# Side-chain swaps in a nanobody against a PqqD family protein

Target, a PqqD family protein: MFMGYDIISKKPLKSPNLKIIDHIGTFYGTVNGEKLWEVDKVAWEILKMCDGEKTVDQIIWGVSKKFQIDMEEIKPIVLAVVDELKRIDFVDLLD

Starting nanobody (both chains are numbered sequentially): QVKLQQSGGGLVQPGGSLRLSCAASESILSADEAGWYRQAPGNQRELVATITSGGITNYADSVKGRFTISRDNAKNTVYLQMNNLEPGDTAVYYCNLKYRRVIGFSLVYWGQGTQVTVSS

This is the structural model for those sequences.
């Protein structure tokens, strides 16, 4: 994800319009009620860390520790997930 | 944006058969997965069957050999053939379609549900 490192210092914040639906261990998200996104375990953990305080770099470290995956390996995955979260309006990227 | 319209449910005696249909308002050709789920009163929604765009199927143990999922891309419809129905199959059945996955995300559309009742 070449464009992803532009965001490494950004602080993702869950949109106030984001609604999360926990349907029996499966998490779904929507911001407008028309599109419903199923969110897997890794994406859900990343989304939980999107508090407007942690940088993407800090989120990478947190995910690496939680899943016991090397930072170099998990970094492109986290960048791709954060990029998608922004594209579907689940988060805003703060400075 | 994709609307799913379900049909084919109803009341049936044990040992009977039903075919559920799930018609999409748009092409299902690019849907990565289609599925059928069911929810009985007081229970969690559970997986019944899935079929990938490549035709790979997966079934809950409780329905293997009795239920068959299929998709007809020309009619934009997903089917669940249910044979040898038992009272334990009584539930509201829901279909879904899943599109495009970036790591961790699928866009999911659900049908409105249809009641299947198997009574002695």
């Amino acid at each position: 994800m070449f464009m992803g490192y532009d965001i490494i210092s950004k602080k993702p914040l869950k949109s106030p319009n984001l609604k999360i639906i926990d349907h029996i261990g499966t998490f779904y998200g929507t911001v407008n009620g028309e599109k419903l996104w199923e969110v897997d375990k890794v994406a859900w953990e990343i989304l939980k860390m999107c508090d407007g305080e942690k940088t993407v770099d800090q989120i990478i470290w947190g995910v690496s520790k939680k899943f016991q995956i090397d930072m170099e390996e998990i970094k492109p995955i986290v960048l791709a997930v954060v990029d998608e979260l922004k594209r579907i309006d689940f988060v805003d990227l703060l400075d | 944006q994709v609307k799913l319209q379900q049909s084919g449910g109803g009341l049936v005696q044990p040992g009977g058969s039903l075919r559920l249909s799930c018609a999409a308002s748009e092409s299902i050709l690019s849907a990565d997965e289609a599925g059928w789920y069911r929810q009985a009163p007081g229970n969690q929604r559970e997986l019944v069957a899935t079929i990938t765009s490549g035709g790979i199927t997966n079934y809950a143990d409780s329905v293997k050999g009795r239920f068959t999922i299929s998709r007809d891309n020309a009619k934009n419809t997903v089917y669940l053939q249910m044979n040898n129905l038992e009272p334990g199959d009584t539930a509201v059945y829901y279909c879904n379609l899943k599109y495009r996955r970036v790591i961790g995300f699928s866009l999911v559309y659900w049908g409105q549900g249809t009641q299947v009742t198997v009574s002695s």

All structures here are computed models, and every effect on binding is a prediction drawn from them rather than a measurement.

## Design 1: p.Phe105Gln

The predicted outcome of p.Phe105Gln is a large loss of binding relative to the starting nanobody, which remains the current lead. Phe105, in the binder's CDR3, lies against a mostly nonpolar target patch formed by strand residues Trp37 and Val39 and helix residues Ala43, Val81, Glu84, Leu85 and Ile88. With glutamine, no reliable pose emerges, probably because a polar amide is costly to bury there.

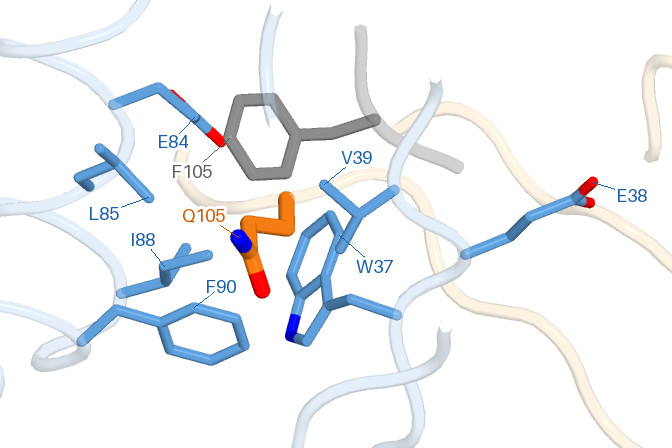
The p.Phe105Gln variant overlaid on the earlier pose near target Trp37, Glu84 and Leu85, with the old side chain gray, the new one orange and target residues blue. Only one of the repeated predictions is pictured each time, with dashes for its possible hydrogen bonds; some don't hold up in repeat predictions, and the text doesn't count them.

## Design 2: p.Thr52Ser

The p.Thr52Ser variant is predicted to bind about as strongly as the current lead, and is not kept. Neither residue at this CDR2 position makes steady target contact, so the lost methyl group presumably matters little.

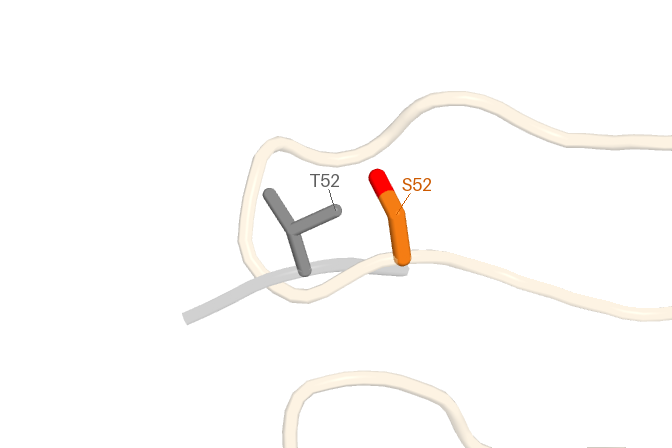
The p.Thr52Ser swap, with no target residue close enough to draw.

## Design 3: p.Phe105Ile

In this binder, p.Phe105Ile greatly boosts predicted binding, and the variant becomes the current lead. Ile105 keeps the contacts with target Trp37, Glu84 and Leu85 but gives up Val39, Ala43, Val81 and Ile88, while binder Arg101 gains a salt bridge to Glu84. Isoleucine thus does better while touching less. Its compact, β-branched side chain may fit between strand and helix more easily than a ring.

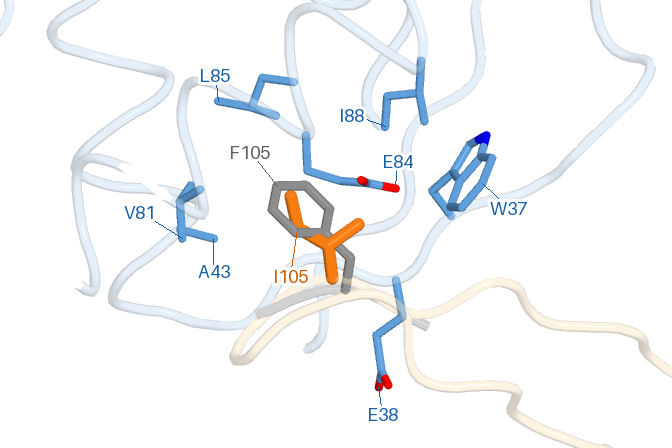
The p.Phe105Ile swap among target Trp37, Val81, Glu84 and Leu85.

## Design 4: p.Gly104Lys

The p.Gly104Lys variant's modeled grip on the target is far looser than before, and the swap is dropped. Gly104, in CDR3, forms a backbone hydrogen bond with target loop residue Asp40. Lysine preserves it, adds a salt bridge to Asp40 and reaches target Val42 and Val81, but binder Arg101 loses Glu84. The added contacts do not explain the loss; the loop may need glycine's small size or backbone freedom.

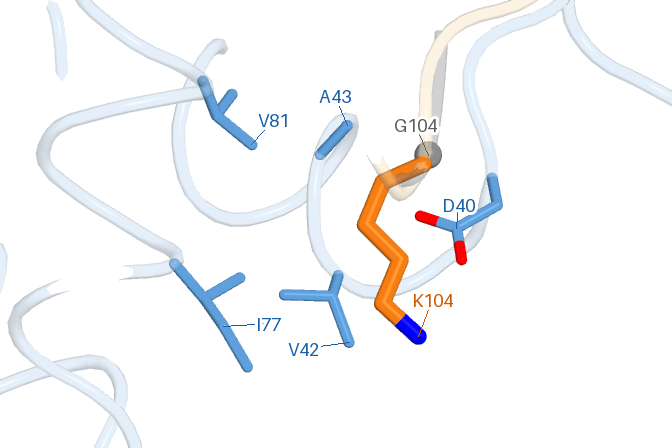
The p.Gly104Lys swap beside target Asp40, Val42 and Val81.

## Design 5: p.Leu107Val

If p.Leu107Val is made, the binder is expected to bind worse, so leucine stays. Leu107, in CDR3, rests on target Lys35 and Trp37, whereas the shorter valine reaches only Trp37. Nonpolar contact spanning both residues appears to be useful.

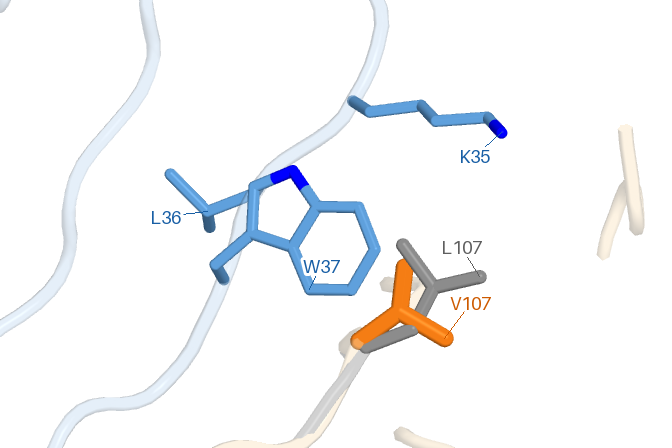
The p.Leu107Val swap near target Lys35, Leu36 and Trp37.

## Design 6: p.Val102Ile/p.Gly104Arg/p.Leu107Trp

The computed outcome of p.Val102Ile/p.Gly104Arg/p.Leu107Trp is a large loss of binding, and the current lead stands. In the lead, Val102 touches target Val81 and Glu84, Gly104 bonds to Asp40, and Leu107 covers Lys35 and Trp37. Enlarging all three leaves the complex without a dependable model. Arg104 echoes the earlier lysine, but no single swap can be blamed.

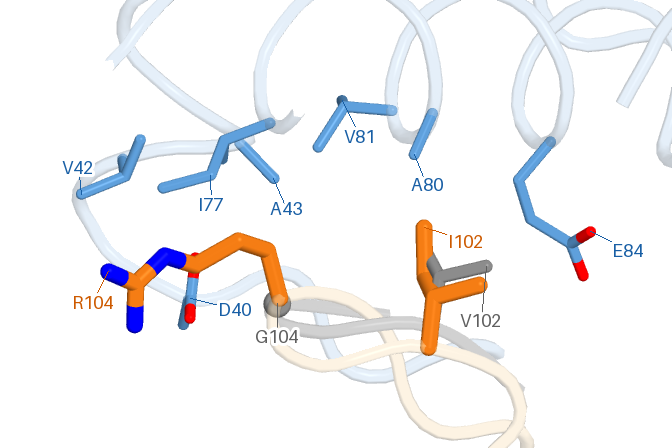
The p.Val102Ile and p.Gly104Arg swaps near target Asp40, Val81 and Glu84.

## Design 7: p.Ile105Lys

Assessed for binding, the p.Ile105Lys variant is predicted to be much weaker than the current lead and is set aside. Ile105 sits against target Trp37, Glu84 and Leu85; the lysine variant cannot be placed with confidence. Although Glu84 offers an opposite charge, the site seems too hydrophobic for an ammonium group.

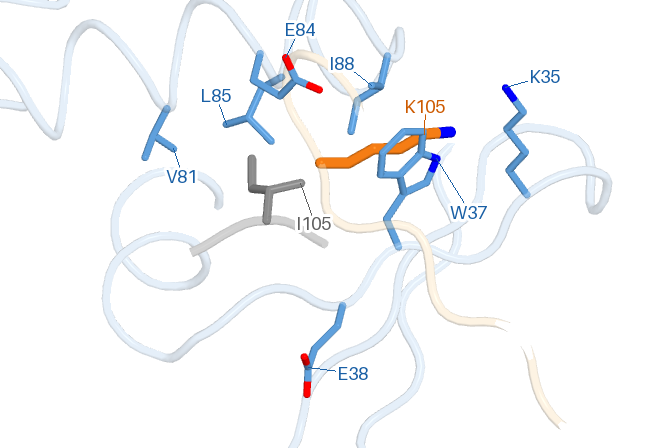
The p.Ile105Lys variant overlaid on the earlier pose near target Trp37, Glu84 and Leu85.

## Design 8: p.Val102Ile/p.Ile105Phe/p.Leu107Tyr

Together, p.Val102Ile/p.Ile105Phe/p.Leu107Tyr sharply reduce predicted binding, and none is retained. The lead's contacts along the target helix and with Lys35 and Trp37 give way to an uncertain pose. Returning to Phe105 undoes a favorable swap, although the extra bulk at binder positions 102 and 107 may also contribute.

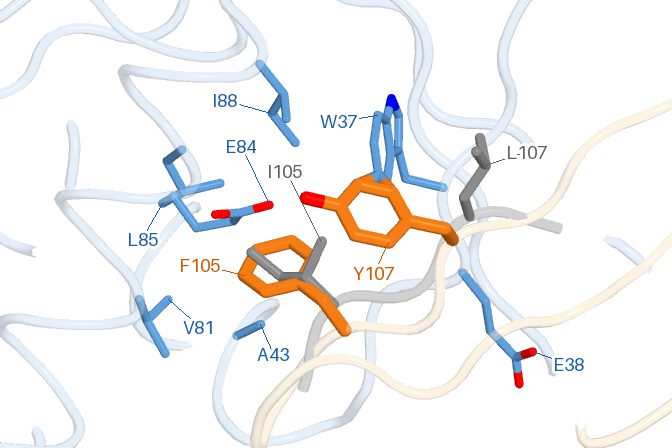
The p.Ile105Phe and p.Leu107Tyr swaps near target Trp37, Glu84 and Leu85.

## Design 9: p.Arg101Ala

The p.Arg101Ala variant's predicted grip is tighter than before, making it the current lead. Arg101, in CDR3, touches target Trp37 and forms a salt bridge with Glu84, but it also lies near the target's positively charged Arg87. Alanine keeps only a contact with Glu84. Relief of like-charge repulsion plausibly outweighs the lost salt bridge.

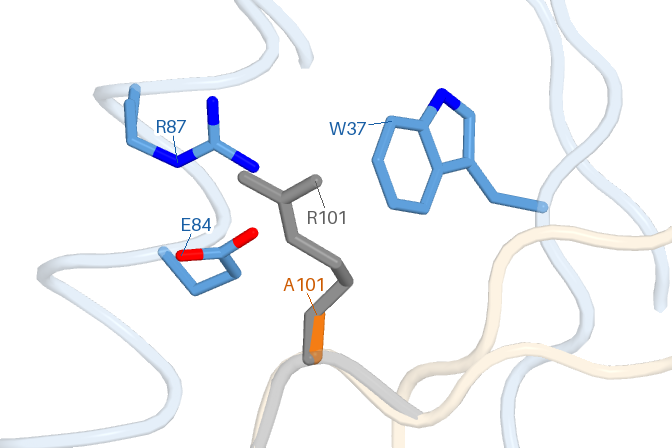
The p.Arg101Ala swap beside target Trp37, Glu84 and Arg87.

## Design 10: p.Gly55Phe

With p.Gly55Phe, the binder is expected to bind about equally well, and the current lead is unchanged. This CDR2 position has no stable contact with the target as either glycine or phenylalanine, so the ring apparently adds nothing to the interface.

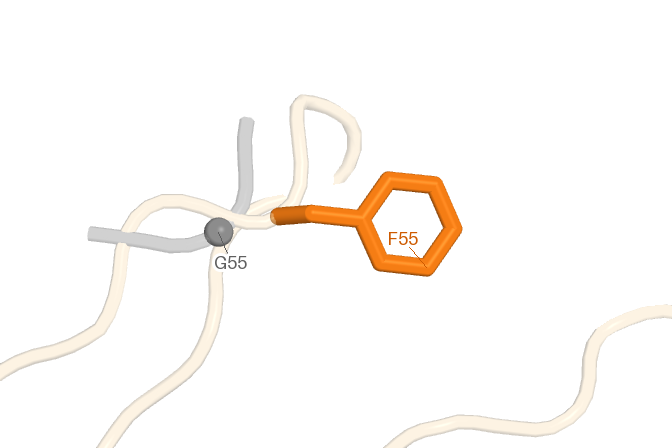
The p.Gly55Phe swap, with no target residue within drawing range.

## Design 11: p.Arg100Leu/p.Val102Ala/p.Ile103Pro

The predicted outcome of p.Arg100Leu/p.Val102Ala/p.Ile103Pro is a gain in binding, and all three CDR3 swaps enter the current lead. Position 100 makes no steady target contact before or after. Ala102 keeps target Glu84 but releases Val81, which binder Ile105 now reaches. Where Ile103 only grazes Val81, Pro103 settles against target helix residues Ile77 and Ala80. Proline may stiffen the loop while supplying nonpolar contact, but the gain belongs to the set.

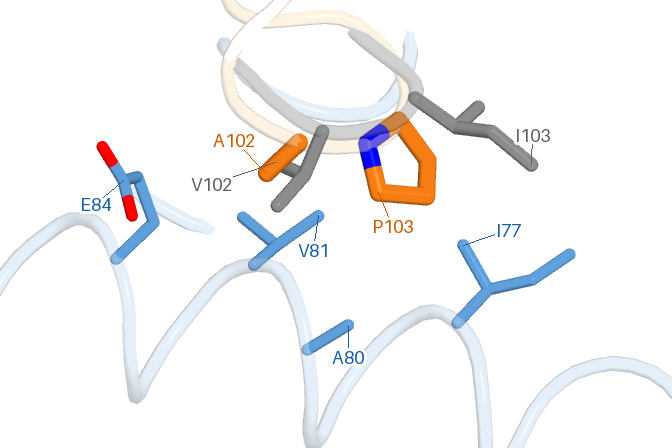
The p.Val102Ala and p.Ile103Pro swaps near target Ile77, Ala80, Val81 and Glu84.

## Design 12: p.Gly104Ala/p.Ile105Trp/p.Ser106Trp

The p.Gly104Ala/p.Ile105Trp/p.Ser106Trp variant is computed to bind far less strongly than the current lead and is discarded. In the lead, Gly104 and Ser106 form backbone hydrogen bonds with target Asp40 and Glu38, holding Ile105 against the nonpolar patch. The variant has no trustworthy pose. Crowding of this closely fitted segment is a likely cause, though the swaps are not separated.

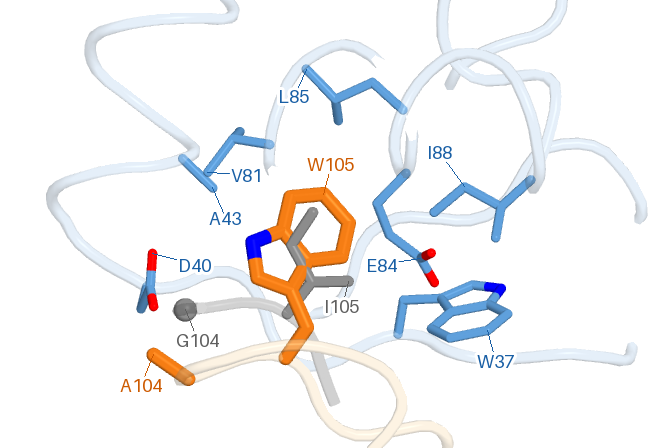
The p.Gly104Ala and p.Ile105Trp swaps near target Trp37, Asp40, Val81 and Leu85.

## Design 13: p.Leu107Glu

In this binder, p.Leu107Glu reduces predicted binding and is not carried forward. Glutamate still touches target Trp37 but replaces leucine's packing against Lys35 with a salt bridge. As with valine, the result suggests that nonpolar cover across both residues matters; an ion pair may barely repay the cost of shedding water.

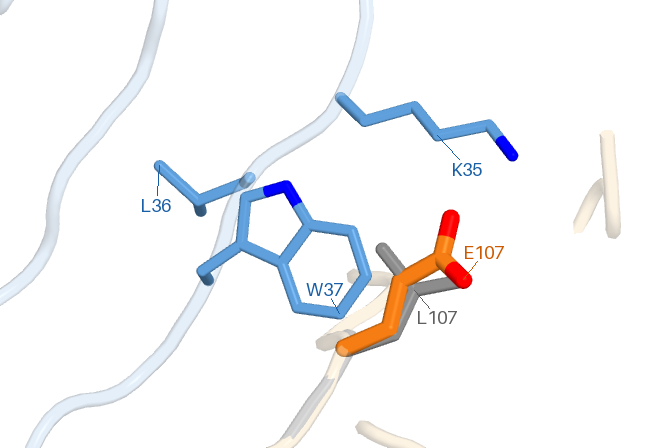
The p.Leu107Glu swap beside target Lys35 and Trp37.

## Design 14: p.Pro103Glu/p.Gly104Asn/p.Val108Phe

The p.Pro103Glu/p.Gly104Asn/p.Val108Phe variant's computed grip is much looser than before, so the current lead holds. Glu103 loses proline's contacts with target Ile77 and Ala80. Asn104 keeps the backbone bond to Asp40, adds a further hydrogen bond there and touches Val81. Phe108, in CDR3, retains valine's backbone bond to target Leu36 and contact with Glu38, and reaches Tyr28.

Elsewhere, binder Gln1 and Arg45 pick up target Glu34 and His23, Ala101 shifts from Glu84 to Trp37, and Lys98 loses its salt bridge to Glu38. The lost contacts may outweigh the new ones, but each swap's share is unknown.

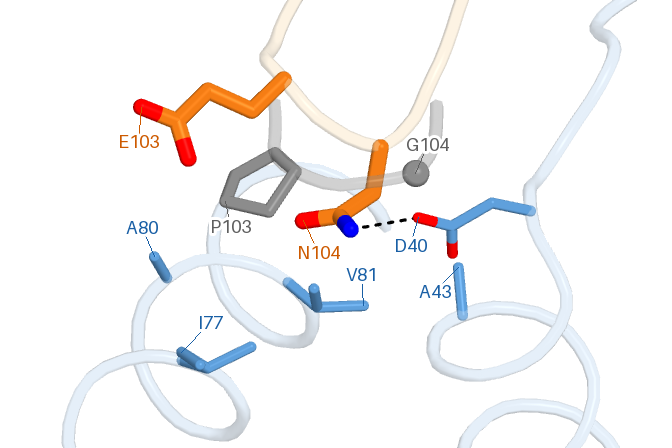
The p.Pro103Glu and p.Gly104Asn swaps near target Asp40, Ile77, Ala80 and Val81.

## Design 15: p.Ser30Gly

If p.Ser30Gly is made, predicted binding stays about the same, and the swap is not adopted. Neither serine nor glycine at this CDR1 position engages the target consistently, which fits the neutral result.

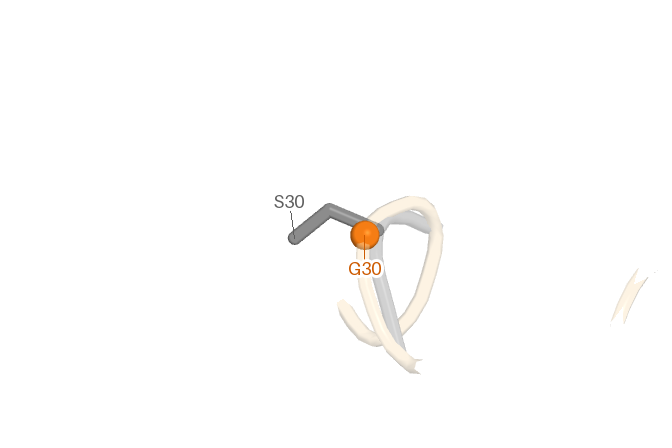
The p.Ser30Gly swap, with no target residue near enough to show.

## Design 16: p.Ile105Glu

The modeled outcome of p.Ile105Glu is a large loss of binding, so isoleucine is kept. Ile105 nestles among target Trp37, Val81, Glu84 and Leu85, whereas the glutamate variant finds no convincing placement. As with glutamine and lysine, burying a polar group is the probable cost, perhaps compounded here by repulsion from Glu84.

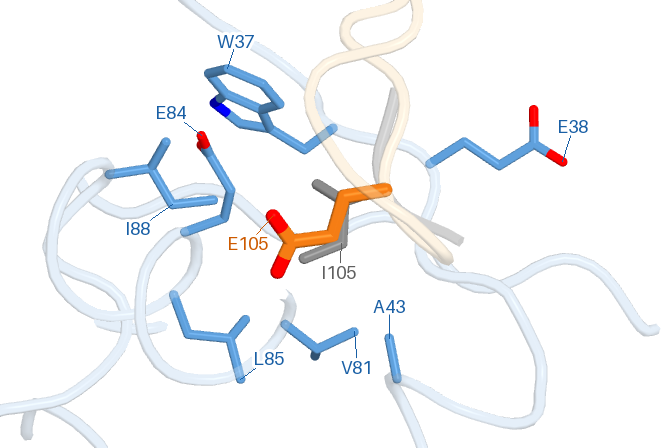
The p.Ile105Glu swap among target Trp37, Val81, Glu84 and Leu85.

## Design 17: p.Pro103Gln/p.Ile105Ser/p.Val108Tyr

The p.Pro103Gln/p.Ile105Ser/p.Val108Tyr variant is expected to bind much more weakly than the current lead, which stays in place. Polar residues replace both Pro103 and Ile105 against the target helix, and a large ring replaces Val108 beside target Glu38. The pose is unresolved. Ser105 is a suspect, given the other polar residues tried there, but it is not tested alone.

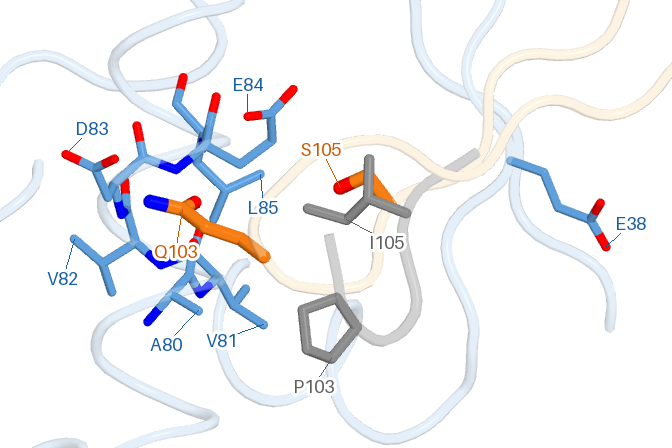
The variant with p.Pro103Gln and p.Ile105Ser overlaid on the earlier pose near target Ala80, Val81, Glu84 and Leu85.

## Design 18: p.Lys98Ser/p.Gly104Leu/p.Leu107Gly

In this binder, p.Lys98Ser/p.Gly104Leu/p.Leu107Gly greatly reduces predicted binding and is not kept. Ser98, in CDR3, loses lysine's salt bridge and only brushes target Glu38, while Gly107 merely skims the Lys35 and Trp37 that leucine covers. Leu104 keeps the backbone bond and packs against target Asp40, Val42, Ala43, Ile77 and Val81, and binder Ala101 moves from Glu84 to Trp37. Any of the swaps could contribute; again, added contacts at position 104 come with no overall gain.

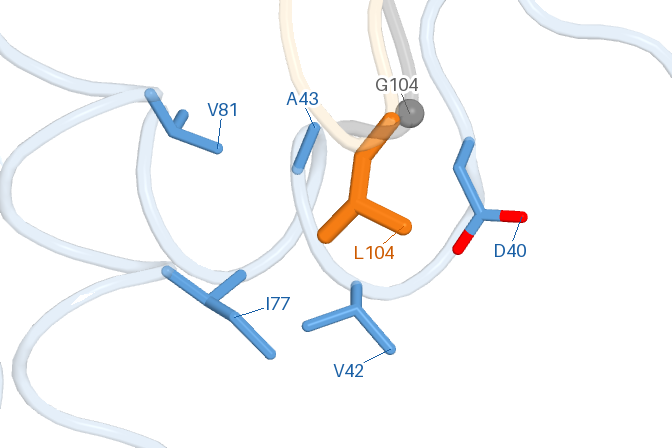
The p.Gly104Leu swap near target Asp40, Val42, Ala43, Ile77 and Val81.

## Design 19: p.Ala102Thr/p.Ser106Gly/p.Leu107Lys

The p.Ala102Thr/p.Ser106Gly/p.Leu107Lys variant's predicted grip is far looser than before, and the current lead is retained. In the lead, Ala102 touches target Glu84, Ser106 bonds to the Glu38 backbone, and Leu107 lies on Lys35 and Trp37. The variant yields no well-defined complex. Gly106 may make the segment too flexible and Lys107 may repel Lys35, but neither effect is isolated.

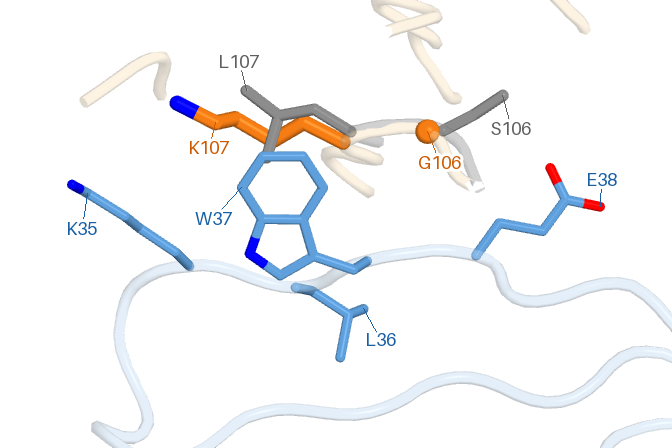
The p.Ser106Gly and p.Leu107Lys swaps near target Lys35, Leu36, Trp37 and Glu38.

## Final design and target preferences

The best binder is design 11, which carries p.Arg100Leu/p.Arg101Ala/p.Val102Ala/p.Ile103Pro/p.Phe105Ile. It has a confidently modeled interface and is predicted to bind far better than the starting nanobody.

Final sequence: QVKLQQSGGGLVQPGGSLRLSCAASESILSADEAGWYRQAPGNQRELVATITSGGITNYADSVKGRFTISRDNAKNTVYLQMNNLEPGDTAVYYCNLKYLAAPGISLVYWGQGTQVTVSS

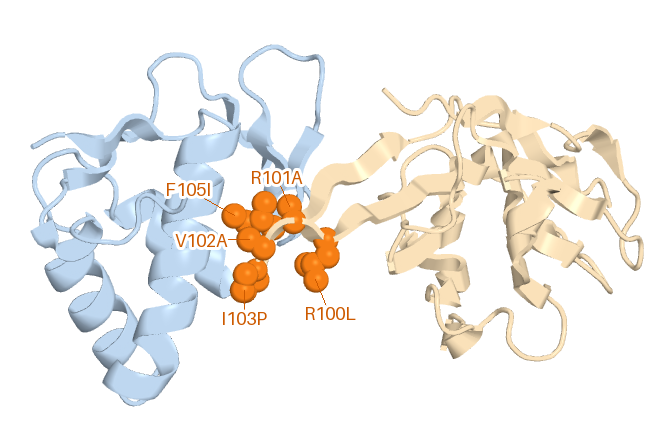
The final complex, with the target pale blue, the binder pale orange and side chains that differ from the start as orange spheres.

The predictions favor a CDR3 that runs along the target's strand, with backbone hydrogen bonds from binder Gly104, Ser106 and Val108 to target Asp40, Glu38 and Leu36. Position 105 calls for a compact hydrophobic side chain against target Trp37, Val81, Glu84 and Leu85, with isoleucine the best tried. Position 107 does best with leucine across target Lys35 and Trp37, and position 104 with glycine, although only lysine is tested alone there.

Facing the target helix, the models prefer alanine to arginine at binder position 101, and support Ala102 and Pro103 as a set with Leu100. Binder Lys98 pairs with target Glu38, and framework residues Gln1 and Gln44 contact target Glu34 and Ile24, though their individual value is untested. The CDR1 and CDR2 swaps tried make little predicted difference.

The predictions argue against polar or charged residues at binder position 105, added bulk at 104, a shorter or charged side chain at 107, and positive charge near target Arg87. On this surface, they favor a close, nonpolar fit over extra salt bridges.